Biochemist: The target is GldH, a gliding motility lipoprotein from Pedobacter, or possibly one domain of it. The binder is an antibody Fv, numbered sequentially along each chain.

Target: MEHQANRQANRILAILLVIMLGSCNDNNLADVNMSIPDNSWLYAKSVKTTVEIEDANANYSLSFKIRNTADYRYSNIFVIMRLKGDSLTKSTRYQFQLAKADGQWLGKGSGDLYSNSFPLLKKLRFPKIGKYEIEIEQNMRENPLLGISDIGLTLTKND

Starting Fv: VH: EVQLVESGGVVVQPGGSLRLSCAASGFTFSDYEMSWVRQAPGKGLEWVSLITSSGSNTYYADSVKGRFTISRDNSKNSLYLQMSSLRAEDTALYYCASVGYGMRPGGYYNMDVWGKGTTVTVSS VL: DIQMTQSPSSLSASVGDRVTITCQASQVIYNFLNWYQQKPGKAPKLLIYDATNLQTGVPSRFSGSGSGTDFTFTISSLQPEDIATYYCQQLPATPYTFGPGTKVDIK

What does the site look like?

Structural biologist: It centres on the target strand from Ser91 to Gln97, flanked by Asn76, Phe78, Ile80 and Phe118 and by loops carrying Tyr74 and Arg141. Light CDR3 hydrogen-bonds along that strand's backbone, and heavy Glu33 forms a salt bridge with target Arg93. All structures and binding changes here are computed predictions, not observations.

Biochemist: What does heavy p.Tyr108Ile/p.Asn110Gly do?

Structural biologist: The predicted effect is strongly positive, making this the running best. Neither CDR3 position holds a lasting contact before or after. Elsewhere, heavy Asn57 gains a hydrogen bond to target Asn139 and the heavy Gly102 backbone gains one to Asn76, while heavy Pro105 leaves Tyr74. The loop may settle differently, but neither mutation can be credited alone.

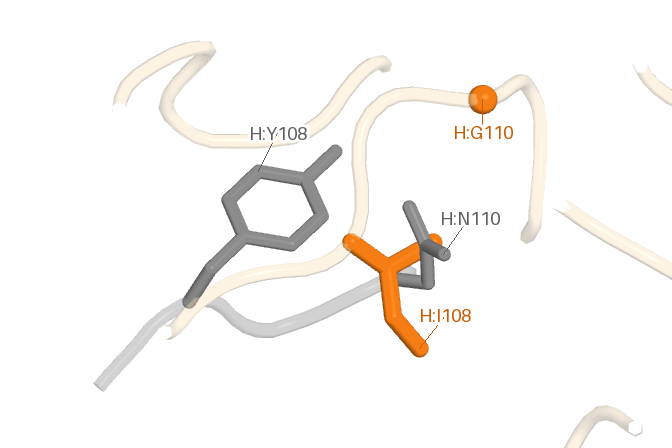
Heavy p.Tyr108Ile/p.Asn110Gly, old binder overlaid on the new pose, with old side chains gray, new ones orange and no target residue (blue in the close-ups) near enough to draw. Dashes in these pictures mark polar contacts in a single prediction; the discussion ignores those that don't recur across predictions.

Biochemist: On that background, heavy p.Tyr59Glu/p.Tyr109Asn with light p.Asn31Asp?

Structural biologist: Here the predicted effect is strongly negative. Heavy Tyr109 lies against target Phe78 and hydrogen-bonds to Arg93; asparagine does neither. Heavy Glu59 keeps tyrosine's contact with Arg93 and adds Thr92 and a bond to the Arg93 backbone, while light 31 still only grazes Gln97. Both bonds gained in round one vanish, as does heavy Asp31's salt bridge to Arg141, so the cost may be widely spread.

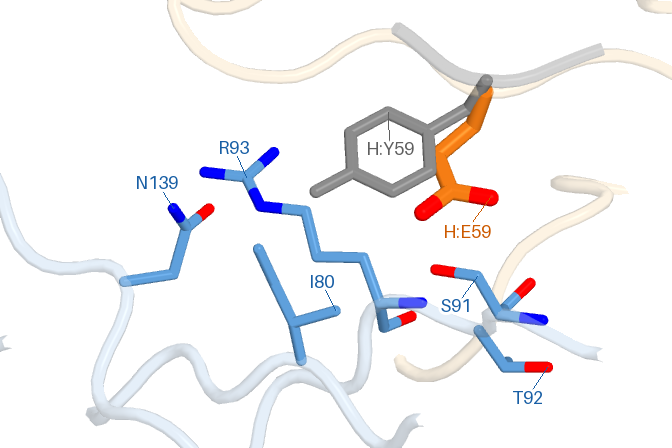
Heavy p.Tyr59Glu with target Ile80, Thr92 and Arg93.

Biochemist: And heavy p.Tyr109Trp with light p.Asn31Thr/p.Phe32Ser?

Structural biologist: Strongly negative in the prediction, and the Fv cannot be placed reliably, so new contacts are unknown. In the running best, light Phe32 rests against target Asn76 and Gln95 through Gln97. A small, polar serine probably cannot cover that surface, though the other mutations may contribute.

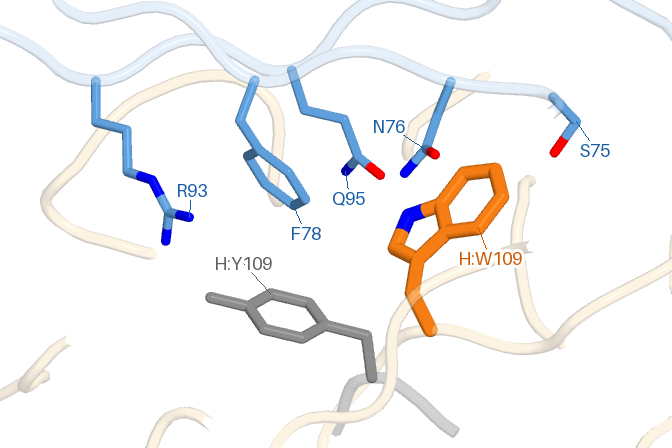
Heavy p.Tyr109Trp with target Phe78, Arg93 and Gln95.

Biochemist: What about heavy p.Tyr101His/p.Gly102Arg with light p.Tyr30Val?

Structural biologist: The predicted effect is negative. Heavy Arg102 trades glycine's backbone bond to target Asn76 for packing there and a bond to Ser75. Heavy His101 loses tyrosine's contact with Arg141, and light Val30 gives up Phe96, Gln97 and Phe118. The lost ring contacts plausibly outweigh the new bond.

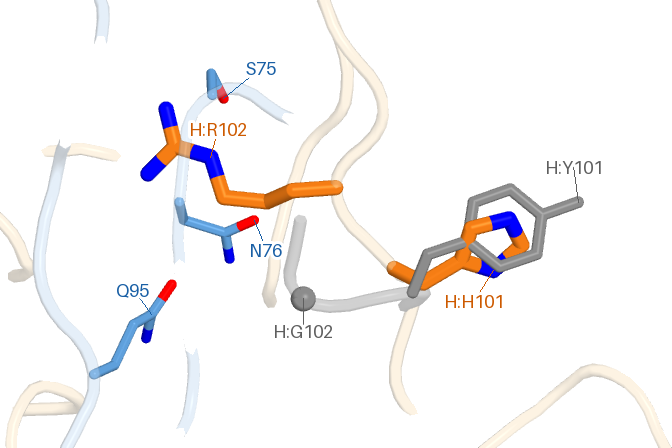
Heavy p.Tyr101His/p.Gly102Arg, old binder overlaid on the new pose, with target Ser75, Asn76 and Gln95.

Biochemist: How does heavy p.Ser30Leu/p.Tyr109Arg fare?

Structural biologist: Its predicted effect is negative too. Leucine loses serine's faint contact with target Arg141, and heavy Arg109 keeps neither Phe78 nor Arg93, perhaps being repelled by the latter's like charge. Heavy Ile108 picks up Phe78, but the round-one bonds and heavy Asp31's salt bridge disappear.

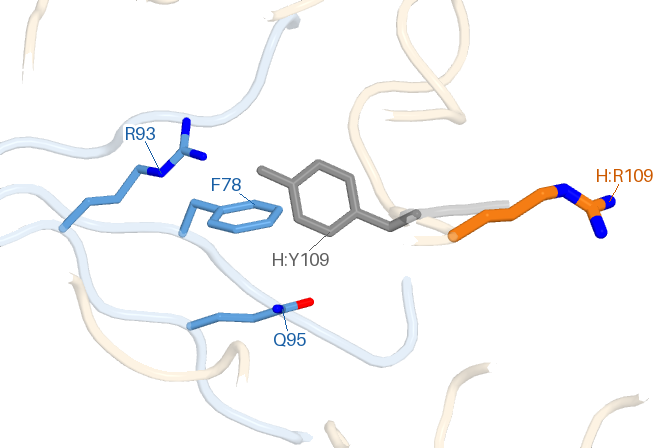
Heavy p.Tyr109Arg with target Phe78, Arg93 and Gln95.

Biochemist: Light p.Tyr30Arg alone?

Structural biologist: The predicted effect is large and negative, with no trustworthy binding arrangement. This round isolates the tyrosine that lies against target Phe96, Gln97 and Phe118. I infer that this aromatic patch favors a broad ring, which neither flexible, charged arginine nor short valine supplies.

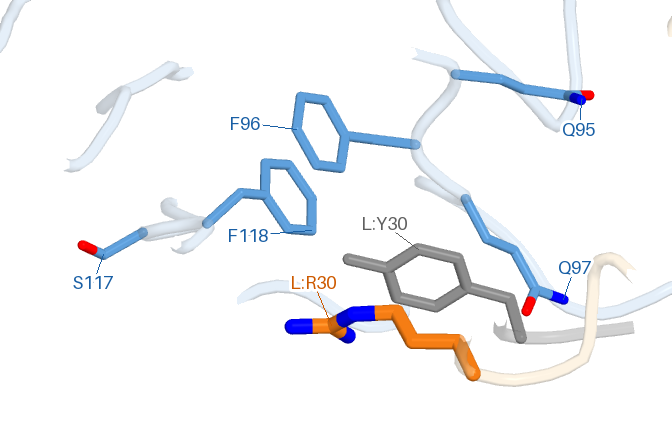
Light p.Tyr30Arg with target Phe96, Gln97 and Phe118.

Biochemist: What happens with heavy p.Gly102Arg/p.Tyr109Trp?

Structural biologist: A strongly negative predicted effect. Tryptophan keeps target Phe78 but drops tyrosine's bond to Arg93, and heavy Arg102 loses Asn76 without finding another partner. Heavy Arg104 also loses its backbone pairing with Ser75, suggesting that the added bulk displaces the loop.

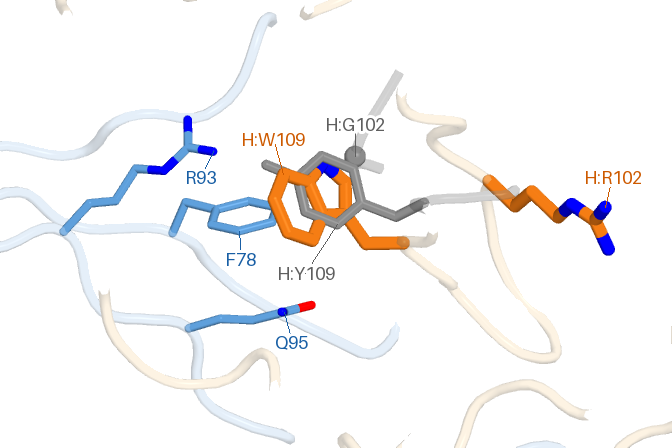
Heavy p.Gly102Arg/p.Tyr109Trp with target Phe78, Arg93 and Gln95.

Biochemist: And heavy p.Gly102Ala/p.Tyr109Ser with light p.Pro92Gln?

Structural biologist: The predicted effect is positive, and all three mutations enter the running best. Light Gln92 keeps proline's backbone pairing with target Gln95 and adds a bond to that residue's backbone, as its amide side chain is suited to do. Heavy Asn57 switches from Asn139 to Arg82, and heavy Pro105 regains Tyr74. Heavy Ala102 and Ser109 lose their predecessors' contacts, so those are evidently dispensable here. Glutamine may drive the gain, but it is not isolated.

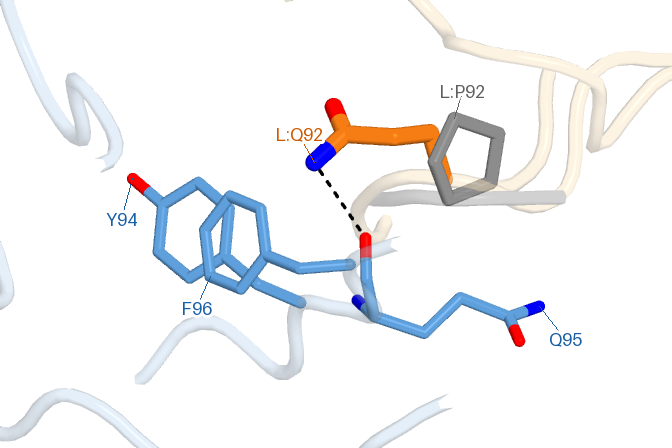
Light p.Pro92Gln with target Tyr94, Gln95 and Phe96.

Biochemist: From there, heavy p.Glu33Tyr with light p.Phe32Tyr?

Structural biologist: The predicted effect is sharply negative. Light Tyr32 retains phenylalanine's contacts and adds bonds to the backbone of target Phe96 and Gln97. Heavy Tyr33, however, merely leans on Arg93 where glutamate forms a salt bridge. Losing that charge pairing is the likelier cause.

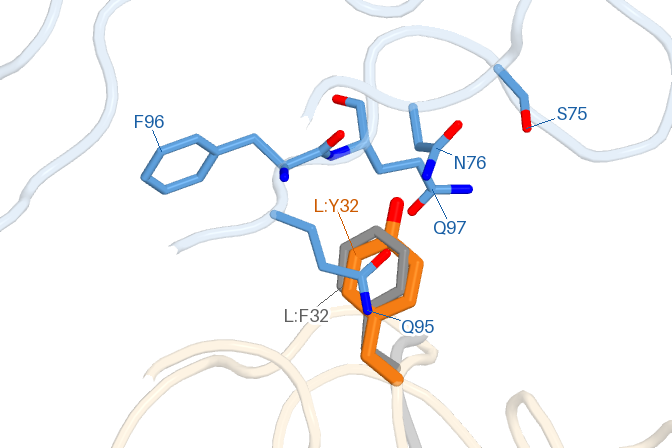
Light p.Phe32Tyr with target Asn76, Gln95, Phe96 and Gln97.

Biochemist: What does heavy p.Tyr59Trp do?

Structural biologist: Its predicted effect is positive, so it joins the running best. Tyrosine at this CDR2 position rests on target Arg93; tryptophan also reaches Ile80 and Ser91 and hydrogen-bonds to the serine. Heavy Asn57 meets Ile80 too. The larger ring seems to suit this spot by covering nonpolar surface while offering a hydrogen-bond donor.

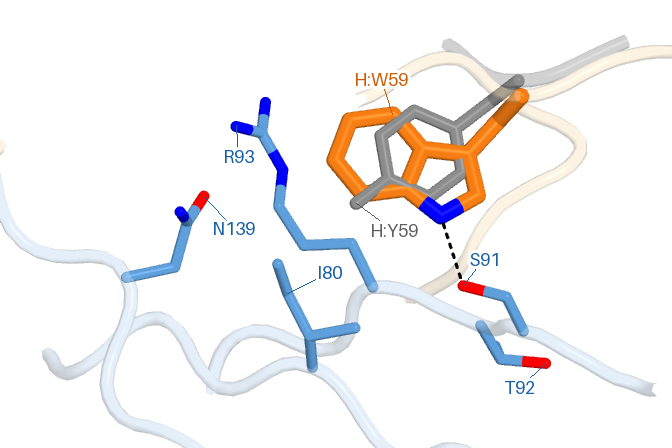
Heavy p.Tyr59Trp with target Ile80, Ser91 and Arg93.

Biochemist: Then heavy p.Trp59Tyr with light p.Phe32Ser/p.Gln92Pro?

Structural biologist: Strongly negative as predicted effects go, leaving the Fv's placement too uncertain to read contacts. Heavy Tyr59 and light Pro92 both occur in earlier designs that dock, so suspicion falls on light Ser32, shared with round three.

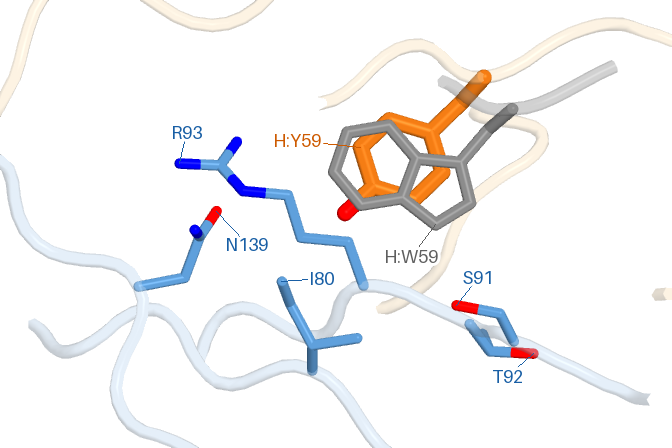
Heavy p.Trp59Tyr with target Ile80, Ser91 and Arg93.

Biochemist: How about heavy p.Gly106Tyr with light p.Asn31Thr?

Structural biologist: The predicted effect is about neutral, and the running best stands. Heavy 106 exchanges a backbone bond to target Asn76 for ring contact with Arg73 and Tyr74, possibly an even trade. Light Thr31, like asparagine, just brushes Gln97.

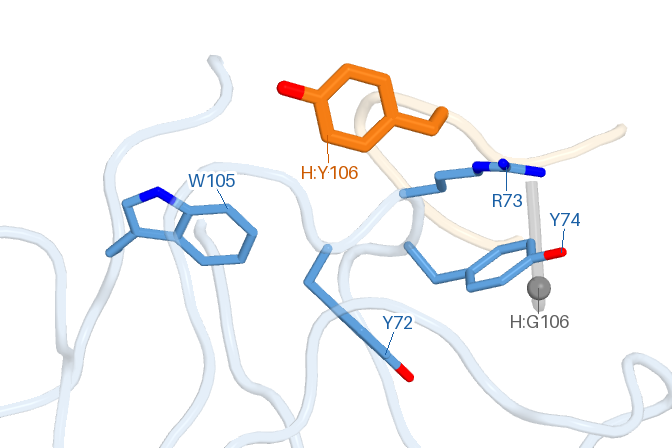
Heavy p.Gly106Tyr, old binder overlaid on the new pose, with target Arg73 and Tyr74.

Biochemist: And light p.Phe32Gly/p.Thr94Leu?

Structural biologist: That has a large negative predicted effect. Glycine loses all of phenylalanine's contacts. Leucine keeps the backbone pairing with target Arg93 and rests against it, but lacks the hydroxyl for threonine's additional bond. Heavy Trp59 also stops packing against Ser91, suggesting a wider loosening.

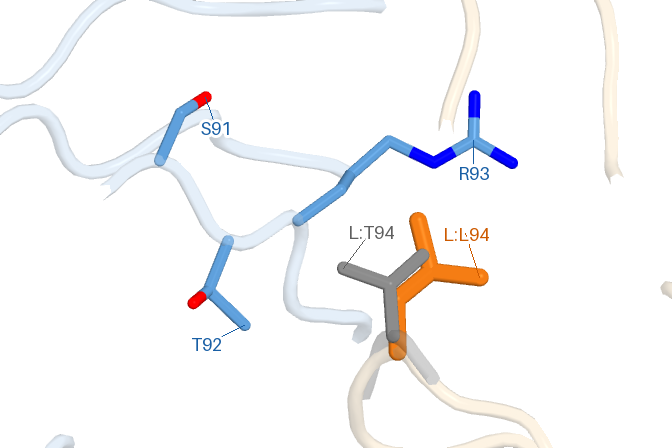
Light p.Thr94Leu with target Ser91, Thr92 and Arg93.

Biochemist: What of heavy p.Ile108His with light p.Phe32Gly/p.Gln92Asp?

Structural biologist: The predicted effect is negative. Histidine loses the nonpolar contact that heavy Ile108 now makes with target Phe78, and light Gly32 only skims Gln95. Light Asp92 keeps the backbone pairing, but its other bond shifts to Gln95's side chain, and light Leu91's bond to that residue goes. Any of these could contribute.

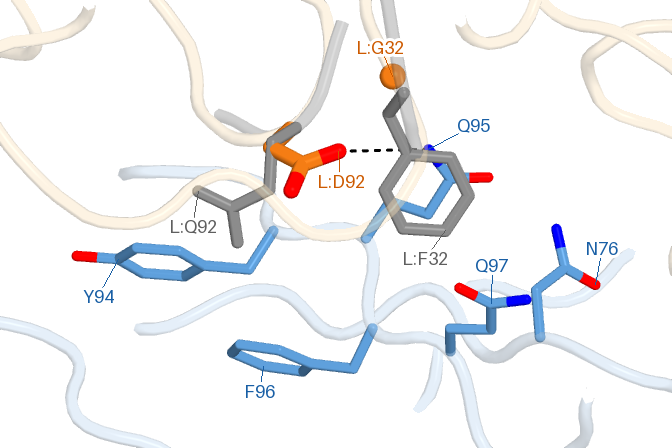
Light p.Phe32Gly/p.Gln92Asp with target Asn76, Gln95, Phe96 and Gln97.

Biochemist: And heavy p.Asn57Thr with light p.Asn31Phe?

Structural biologist: The predicted effect is essentially neutral, so neither is kept. Threonine loses asparagine's bond to target Arg82 and most of its contact with Ile80, while light Phe31 settles more firmly against Gln97. These may cancel, or both may matter little.

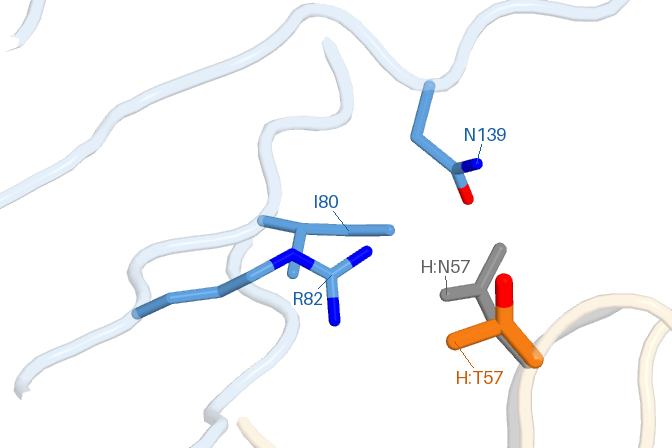
Heavy p.Asn57Thr with target Ile80, Arg82 and Asn139.

Biochemist: Which design is best overall?

Structural biologist: The one from round ten, carrying heavy p.Tyr59Trp/p.Gly102Ala/p.Tyr108Ile/p.Tyr109Ser/p.Asn110Gly and light p.Pro92Gln. Its predicted effect relative to the start is strongly positive, with a confidently modelled interface.

Final Fv: VH: EVQLVESGGVVVQPGGSLRLSCAASGFTFSDYEMSWVRQAPGKGLEWVSLITSSGSNTWYADSVKGRFTISRDNSKNSLYLQMSSLRAEDTALYYCASVGYAMRPGGISGMDVWGKGTTVTVSS VL: DIQMTQSPSSLSASVGDRVTITCQASQVIYNFLNWYQQKPGKAPKLLIYDATNLQTGVPSRFSGSGSGTDFTFTISSLQPEDIATYYCQQLQATPYTFGPGTKVDIK

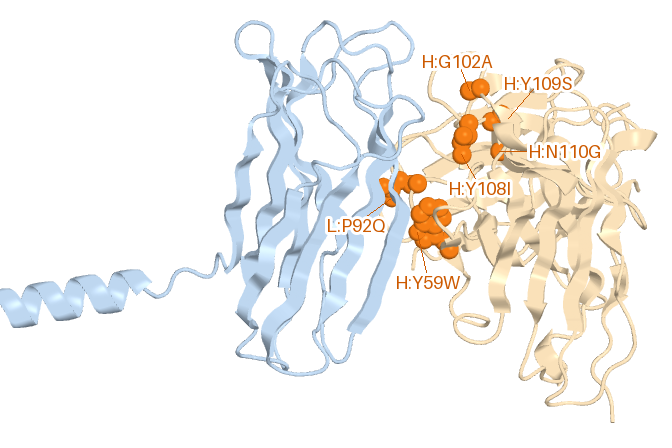
The whole final complex, target pale blue and binder pale orange, with side chains that differ from the start as orange spheres.

Biochemist: So what does this target want from a binder?

Structural biologist: The predictions favor pairing light CDR3 with the target backbone at Arg93 and Gln95, supported by polar side chains at light Gln92 and Thr94. They favor aromatic rings alongside: light Tyr30 against target Phe96 and Phe118, and light Phe32 against Asn76 and Gln95 through Gln97. Target Arg93 appears to want an acid, heavy Glu33, with light Tyr96 also bonding to it and heavy Trp59 spanning it, Ile80 and Ser91.

In heavy CDR3, they favor nonpolar Ile108 against target Phe78 and small residues at 102, 109 and 110, though these were only changed in combination. Light 31 and heavy 57 and 106 look more tolerant. The predictions argue against losing the ring at light 30 or 32, removing the charge at heavy 33, or putting arginine at heavy 102 or arginine or tryptophan at heavy 109. An added hydrogen bond is no guarantee of better predicted binding when ring packing or a salt bridge is lost with it.